Designing a minibinder against an anti-sigma factor antagonist

The target was an anti-sigma factor antagonist from Flavobacteriia. Its site was a mostly helical surface, with hydrophobic side chains bordered by polar and charged ones.

The target sequence: MSFKFEITNNASALIFSIGGKINSSEDTEGLLTQLERELKNQKKQFLFEVSNLEYITSTGLNFFIRSLTRIRNAGGELVVCNMHGTVEKLFKISKLNEIFIICPTVEEGLIKINAQQA

The starting binder, with 86 residues and three helices: MSKVEKIYKKIAKYQKKIKKAIKKLKKLWDNGSSPFEVEKVEGKLMKYANKFVKLAYKLAELDEENKKNADVRHAILKVVANFFEQ

No affinity measurements backed this work; every structure and outcome was a prediction. Each variant was built on the best design so far, the working design, and compared with it. Mutated positions always belong to the binder.

The first variant made N to K at position 50, V to I at 72 and R to V at 73. N50 had hydrogen-bonded to target N62 and touched S58, V72 had touched target I93, and R73 had no steady partner. In a word, the prediction was worse. K50 kept only S58, and I72 left the target; either loss might have mattered.

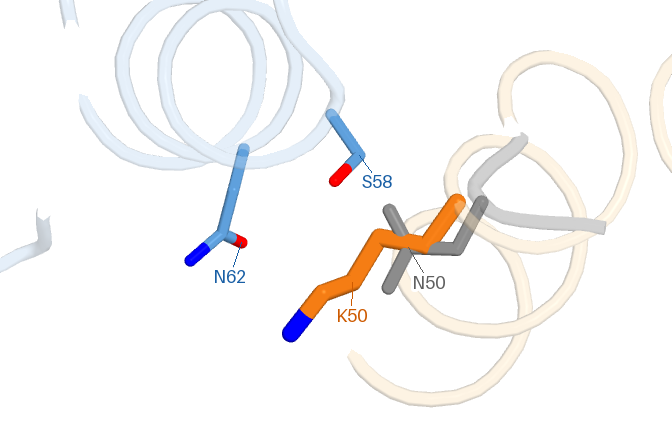
N to K at position 50 beside target S58 and N62, with the old side chain gray, the new one orange and target residues blue. The close-ups each come from a single predicted structure, whose polar contacts are dashed; the description keeps to bonds found in a majority of the models.

Next came I to Y at position 22, V to Y at 38 and M to N at 46. The originals had rested, respectively, on target L96 and I99, on T69 and N73, and on N62, I65 and R66. According to the prediction, this variant bound far worse. No reliable pose emerged; perhaps the tyrosines crowded the interface.

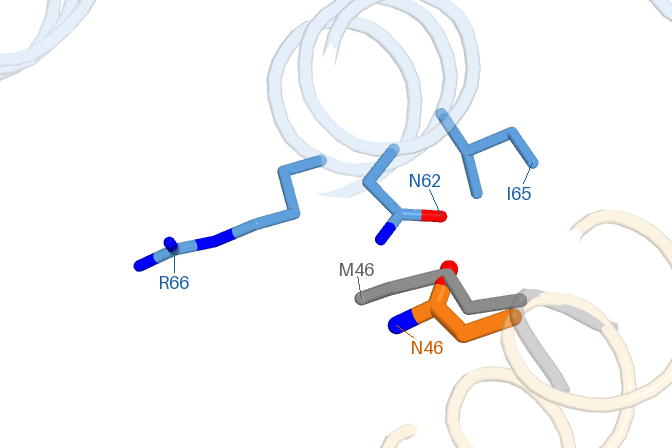
M to N at position 46, laid onto the earlier pose, with target N62, I65 and R66.

Then came Q to L at position 15, L to V at 25 and Q to N at 86. Q15 had hydrogen-bonded to the target's I93 backbone, L25 had touched target I99, and Q86 had grazed target K21. The predicted effect on binding was a large reduction. The binder's placement became uncertain, possibly in part because leucine cannot make glutamine's hydrogen bond.

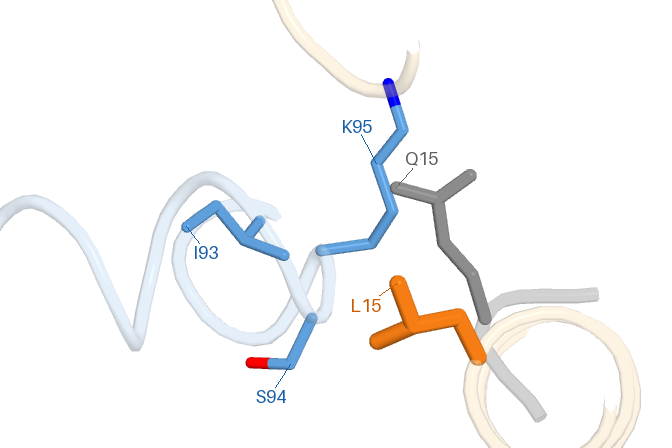
Q to L at position 15, with target I93, S94 and K95.

I to E at position 18 changed a residue lying against target S94. My one-word summary of the prediction would be worse. E18 still met S94, but the pose shifted and binder L25 lost target I99. A charge was probably costly so near hydrophobic packing.

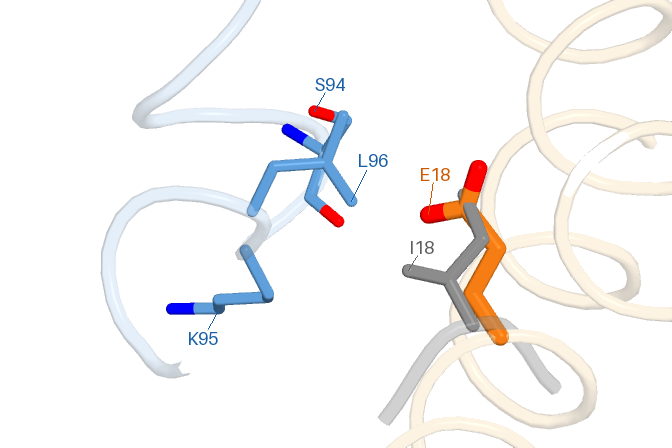
I to E at position 18, with target S94, K95 and L96.

M to Q at position 46 came with F to L at 83. M46 had lain across target N62, I65 and R66, and F83 against target T57. The prediction had this variant binding better, and it became the working design. In a shifted pose, Q46 hydrogen-bonded to the N62 backbone while still touching I65, and L83 moved to target I93. Glutamine offers methionine's reach with a polar tip, though either mutation could have supplied the gain.

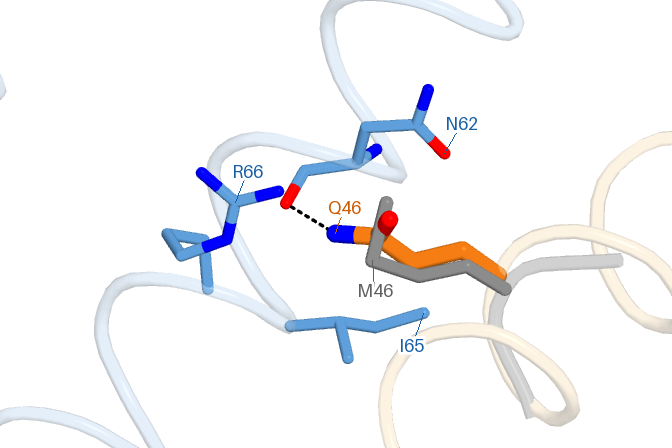
M to Q at position 46, with target N62, I65 and R66.

The next variant made E to Q at position 39, L to Y at 45 and E to V at 85. E39 had formed a salt bridge with target R70, L45 had sat on target I65 and L96, and E85 had no steady partner. The effect was a large drop in predicted binding. The bridge vanished and the pose moved, although Y45 kept its neighbors and hydrogen-bonded to the target's S94 backbone. Tyrosine may have been too bulky here.

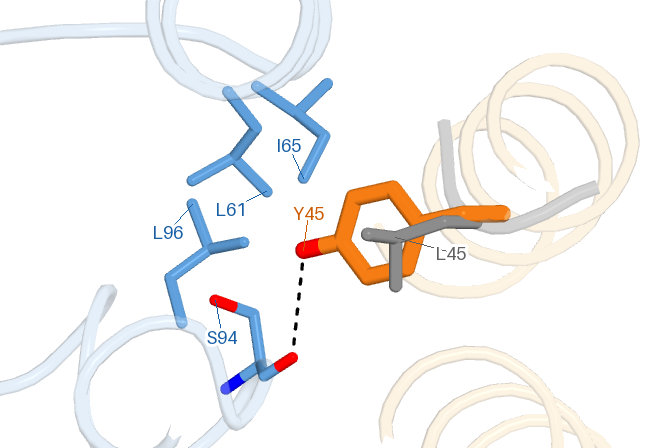
L to Y at position 45, with target L61, I65, S94 and L96.

L to G at position 45 was tried with Y to H at 57 and Q to S at 86. L45 had covered target I65 and L96, Y57 had touched target L90 and hydrogen-bonded to the I56 backbone, and Q86 had brushed target K95. In short, the prediction was far worse. There was no convincing pose; glycine plausibly removed packing and weakened the helix.

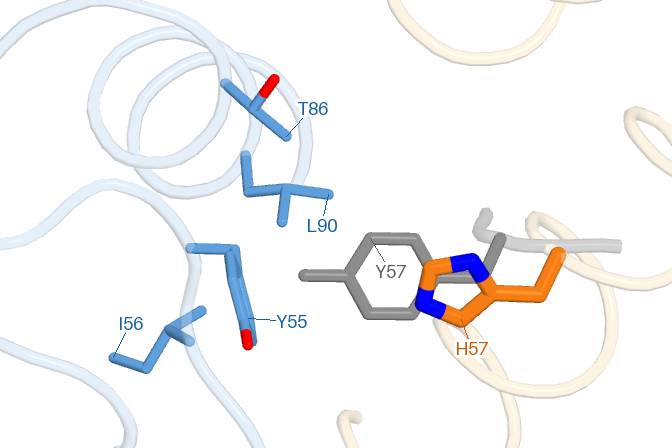
Y to H at position 57, laid onto the earlier pose, with target Y55, I56, T86 and L90.

Another variant combined E to D at position 42, L to M at 45 and F to R at 52. E42 had formed salt bridges with target R66 and R70 and a hydrogen bond with T69. L45 had met target I65 and L96, and F52 target I93 and S94. By the prediction, it bound far worse. It could not be placed reliably; arginine facing a hydrophobic surface was one possible cause.

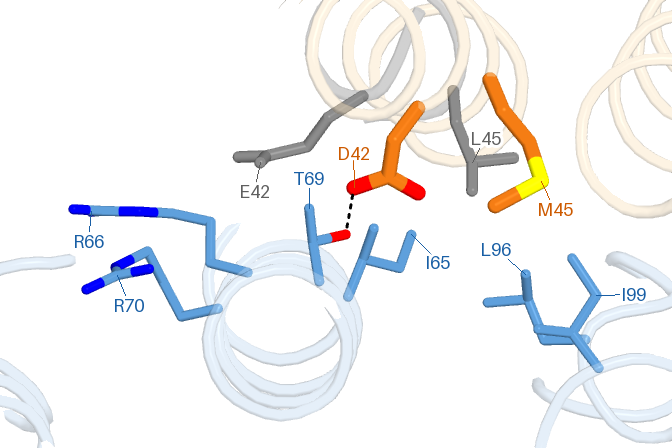
E to D at position 42 and L to M at 45, with target I65, R66, T69, R70 and L96.

E to Q at position 42 and Y to R at 57 changed the partner of target R66, T69 and R70, and that of target I56 and L90. The computed effect on binding was a steep reduction. Q42 merely rested on T69, R57 had no steady contact, and binder Q46 lost its hydrogen bond. Added positive charge may have suited this basic site poorly.

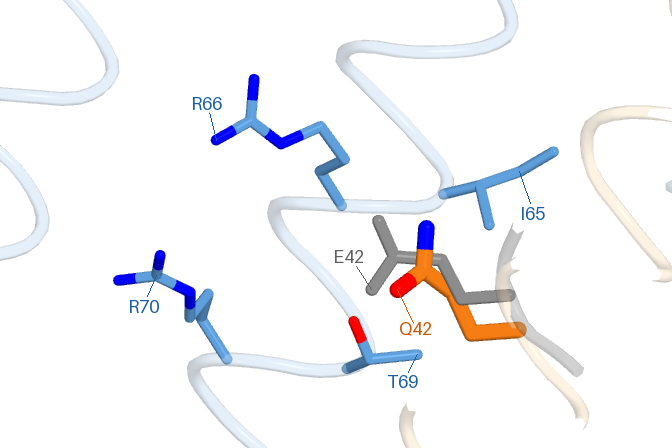
E to Q at position 42, with target R66, T69 and R70.

I to Q at position 18 came with E to T at 42. I18 had touched target S94, and E42 target R66, T69 and R70. In a word, the prediction was neutral, and neither mutation was kept. Q18 hydrogen-bonded to the S94 backbone and T42 to T69. The salt bridges at 42 thus seemed dispensable, at least alongside Q18.

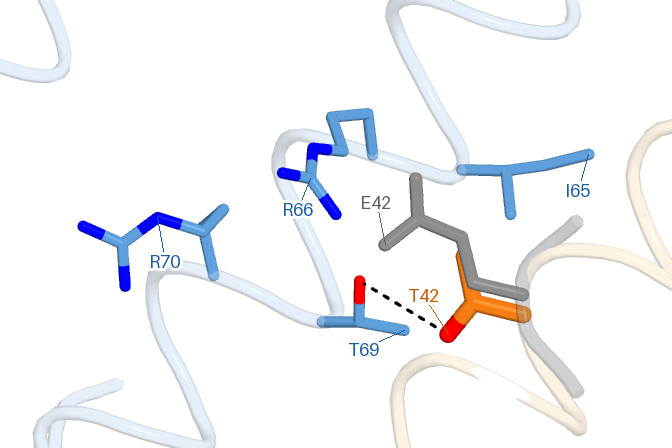
E to T at position 42, with target R66, T69 and R70.

Then came I to S at position 18, E to L at 42 and Q to D at 46. I18 and E42 had those same partners, while Q46 had held target I65 and the N62 backbone. The variant was predicted to bind far worse. S18 scarcely reached S94, L42 could not hydrogen-bond to T69, and D46 bonded to N62 and R66 but lost I65. The new salt bridge apparently could not offset the losses.

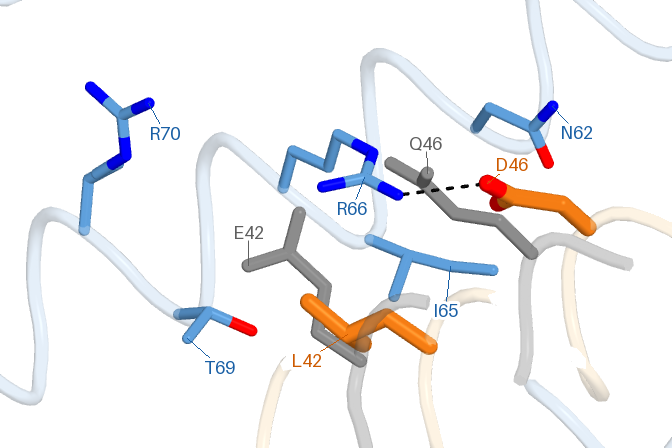
E to L at position 42 and Q to D at 46, with target N62, I65, R66 and T69.

The next variant made K to R at position 19, S to A at 33 and Q to N at 86. K19 had leaned on target K95, Q86 had grazed it, and S33 had no steady partner. The predicted effect on binding was an improvement, and all three were carried forward. R19 gained a salt bridge to target E98 despite lying near the positive K95, while A33 and N86 found no new partners. That bridge was a plausible cause, though never tested alone.

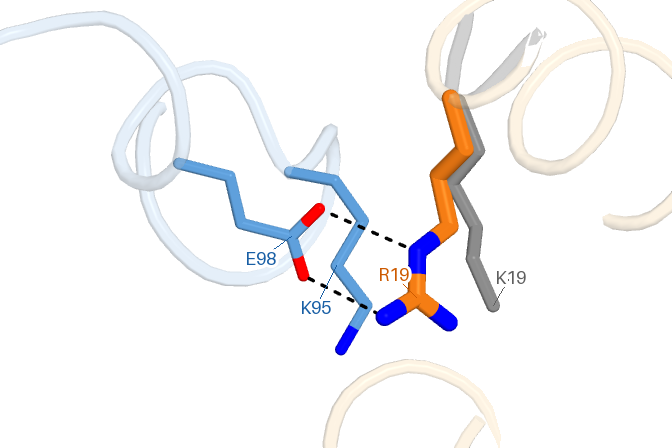
K to R at position 19, with target K95 and E98.

V to F at position 38 enlarged a residue nestled against target T69 and N73. Summed up, the prediction was far worse. F38 kept only N73, and the backbone of binder L83 and F84 lost hydrogen bonds to target K95. The ring probably did not fit valine's space.

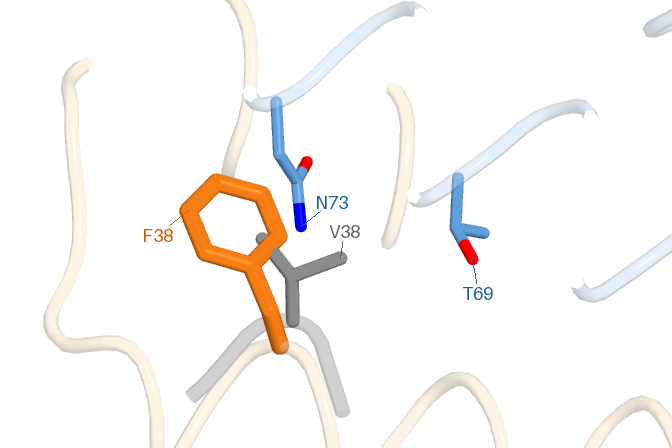
V to F at position 38, with target T69 and N73.

G to A at position 43 altered a second-helix residue with no steady target contact. According to the prediction, binding was about the same, and the working design stayed. Alanine found no partner either, presumably being too far away.

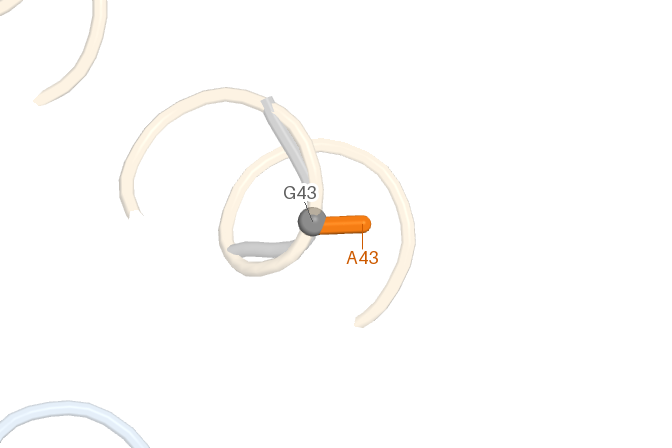
G to A at position 43, with no target residue near enough to draw.

N to H at position 50 replaced the residue that touched target S58 and hydrogen-bonded to N62. The effect was a reduction in predicted binding. H50 bonded to S58 instead, and binder F52 lost target L90. Asparagine's compact amide seemed the closer fit.

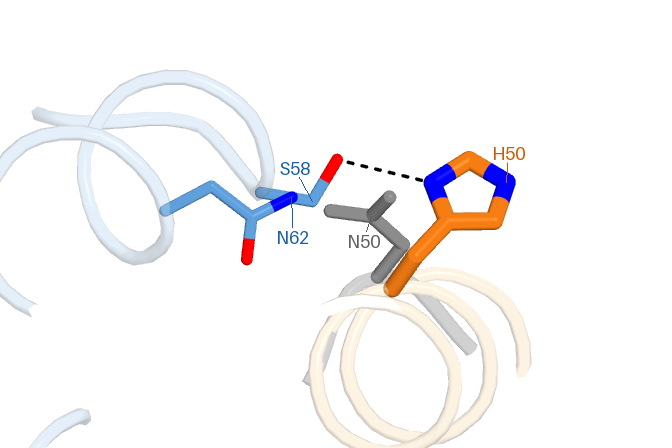
N to H at position 50, with target S58 and N62.

L to E at position 25 came with E to D at 42. L25 had touched target I99, and E42 target R66 and T69. Put briefly, the prediction was far worse. No dependable pose remained. A charge beside I99, aspartate's shorter reach, or both could have been responsible.

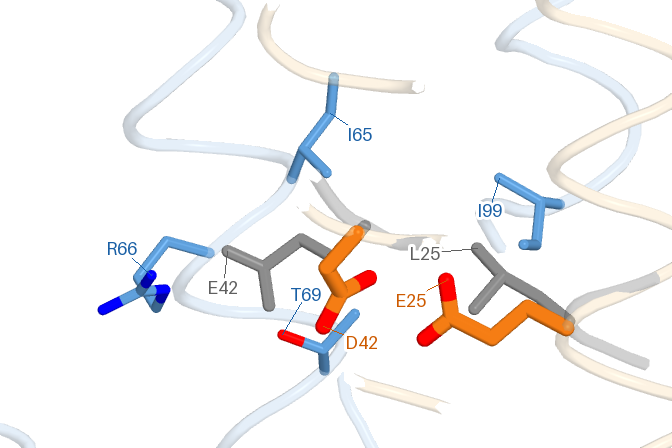
E to D at position 42 and L to E at 25, laid onto the earlier pose, with target R66, T69 and I99.

Next were A to L at position 12, F to I at 52 and V to I at 72. Only F52 had steady partners, target L90, I93 and S94. The variant was predicted to bind much like the working design and was not kept. I52 retained I93 and S94, suggesting that another hydrophobic residue could serve. Binder N50 lost its bond to target N62, so that bond appeared not to be essential.

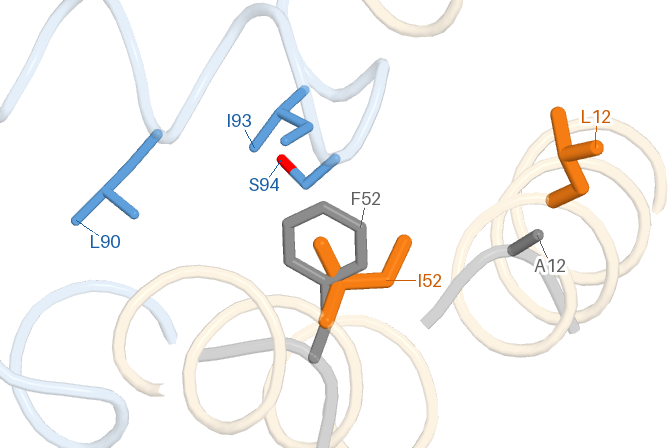
F to I at position 52 and A to L at 12, with target L90, I93 and S94.

Y to N at position 57 replaced a ring that lay on target Y55 and hydrogen-bonded to the I56 backbone. The computed effect on binding was an improvement, and the mutation was kept. N57 made no steady contact, but binder I18 gained target K95 and L96, and R19 settled against target E98. Removing the ring may have let the first helix sit closer; the local contacts did not explain the gain.

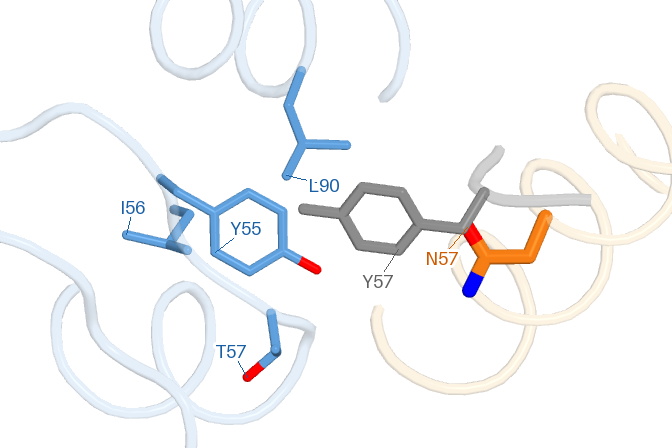
Y to N at position 57, with target Y55, I56, T57 and L90.

A to I at position 49 enlarged a residue that only skimmed target L61, N62, I65 and L96. In a word, the prediction was worse. I49 pressed on L61 and L96, but binder I18 lost target K95 and L96, and Q46 its hydrogen bond. The extra bulk may have propped the interface apart.

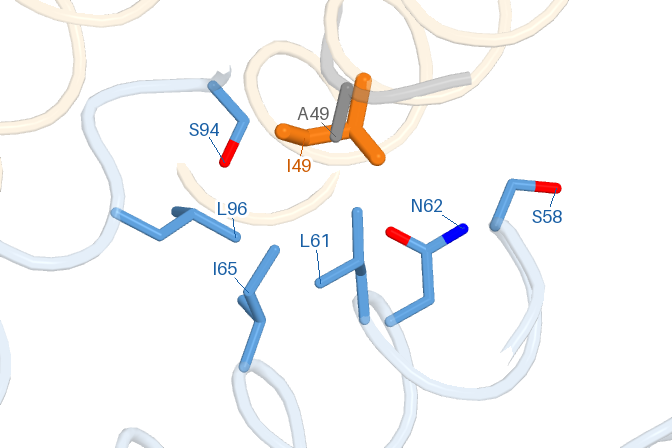
A to I at position 49, with target L61, N62, I65 and L96.

The best design, predicted to bind far better than the start, carried K to R at position 19, S to A at 33, M to Q at 46, Y to N at 57, F to L at 83 and Q to N at 86.

Its sequence: MSKVEKIYKKIAKYQKKIRKAIKKLKKLWDNGASPFEVEKVEGKLQKYANKFVKLANKLAELDEENKKNADVRHAILKVVANLFEN

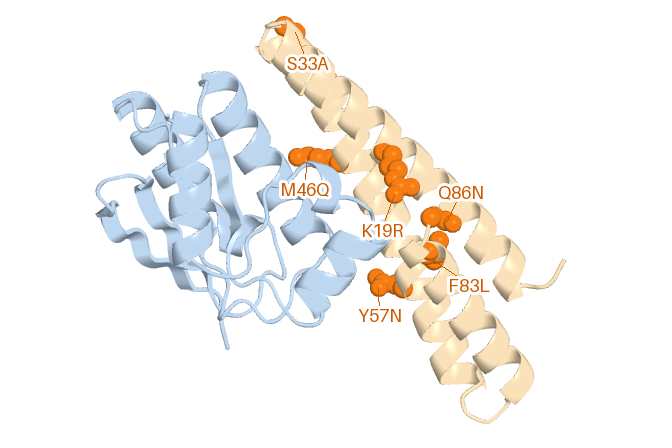
The final complex, with the target pale blue, the binder pale orange and the changed side chains as orange spheres.

The predictions favored a hydrophobic binder face of I18, I22, L25, W29, L45 and F52 over the target surface around I65, L68, I93, L96 and I99, with binder L83 and F84 also on I93. Polar binder residues bordered it: Q15 and Q46 bonding to target backbone, N50 to N62, and R19 pairing with E98. Position 42 did best with a hydrogen-bond partner for target T69, and position 57 with a small asparagine. Glutamine at 18, threonine at 42 and isoleucine at 52 were tolerated in combinations.

The predictions disfavored extra bulk at 38, 49 and 50, and a negative charge at 18. Less certainly, since those mutations came in groups, they argued against replacing Q15 or L45 and against charges at 25 or 52. Overall, they favored side chains sized to leave the rest of the interface seated.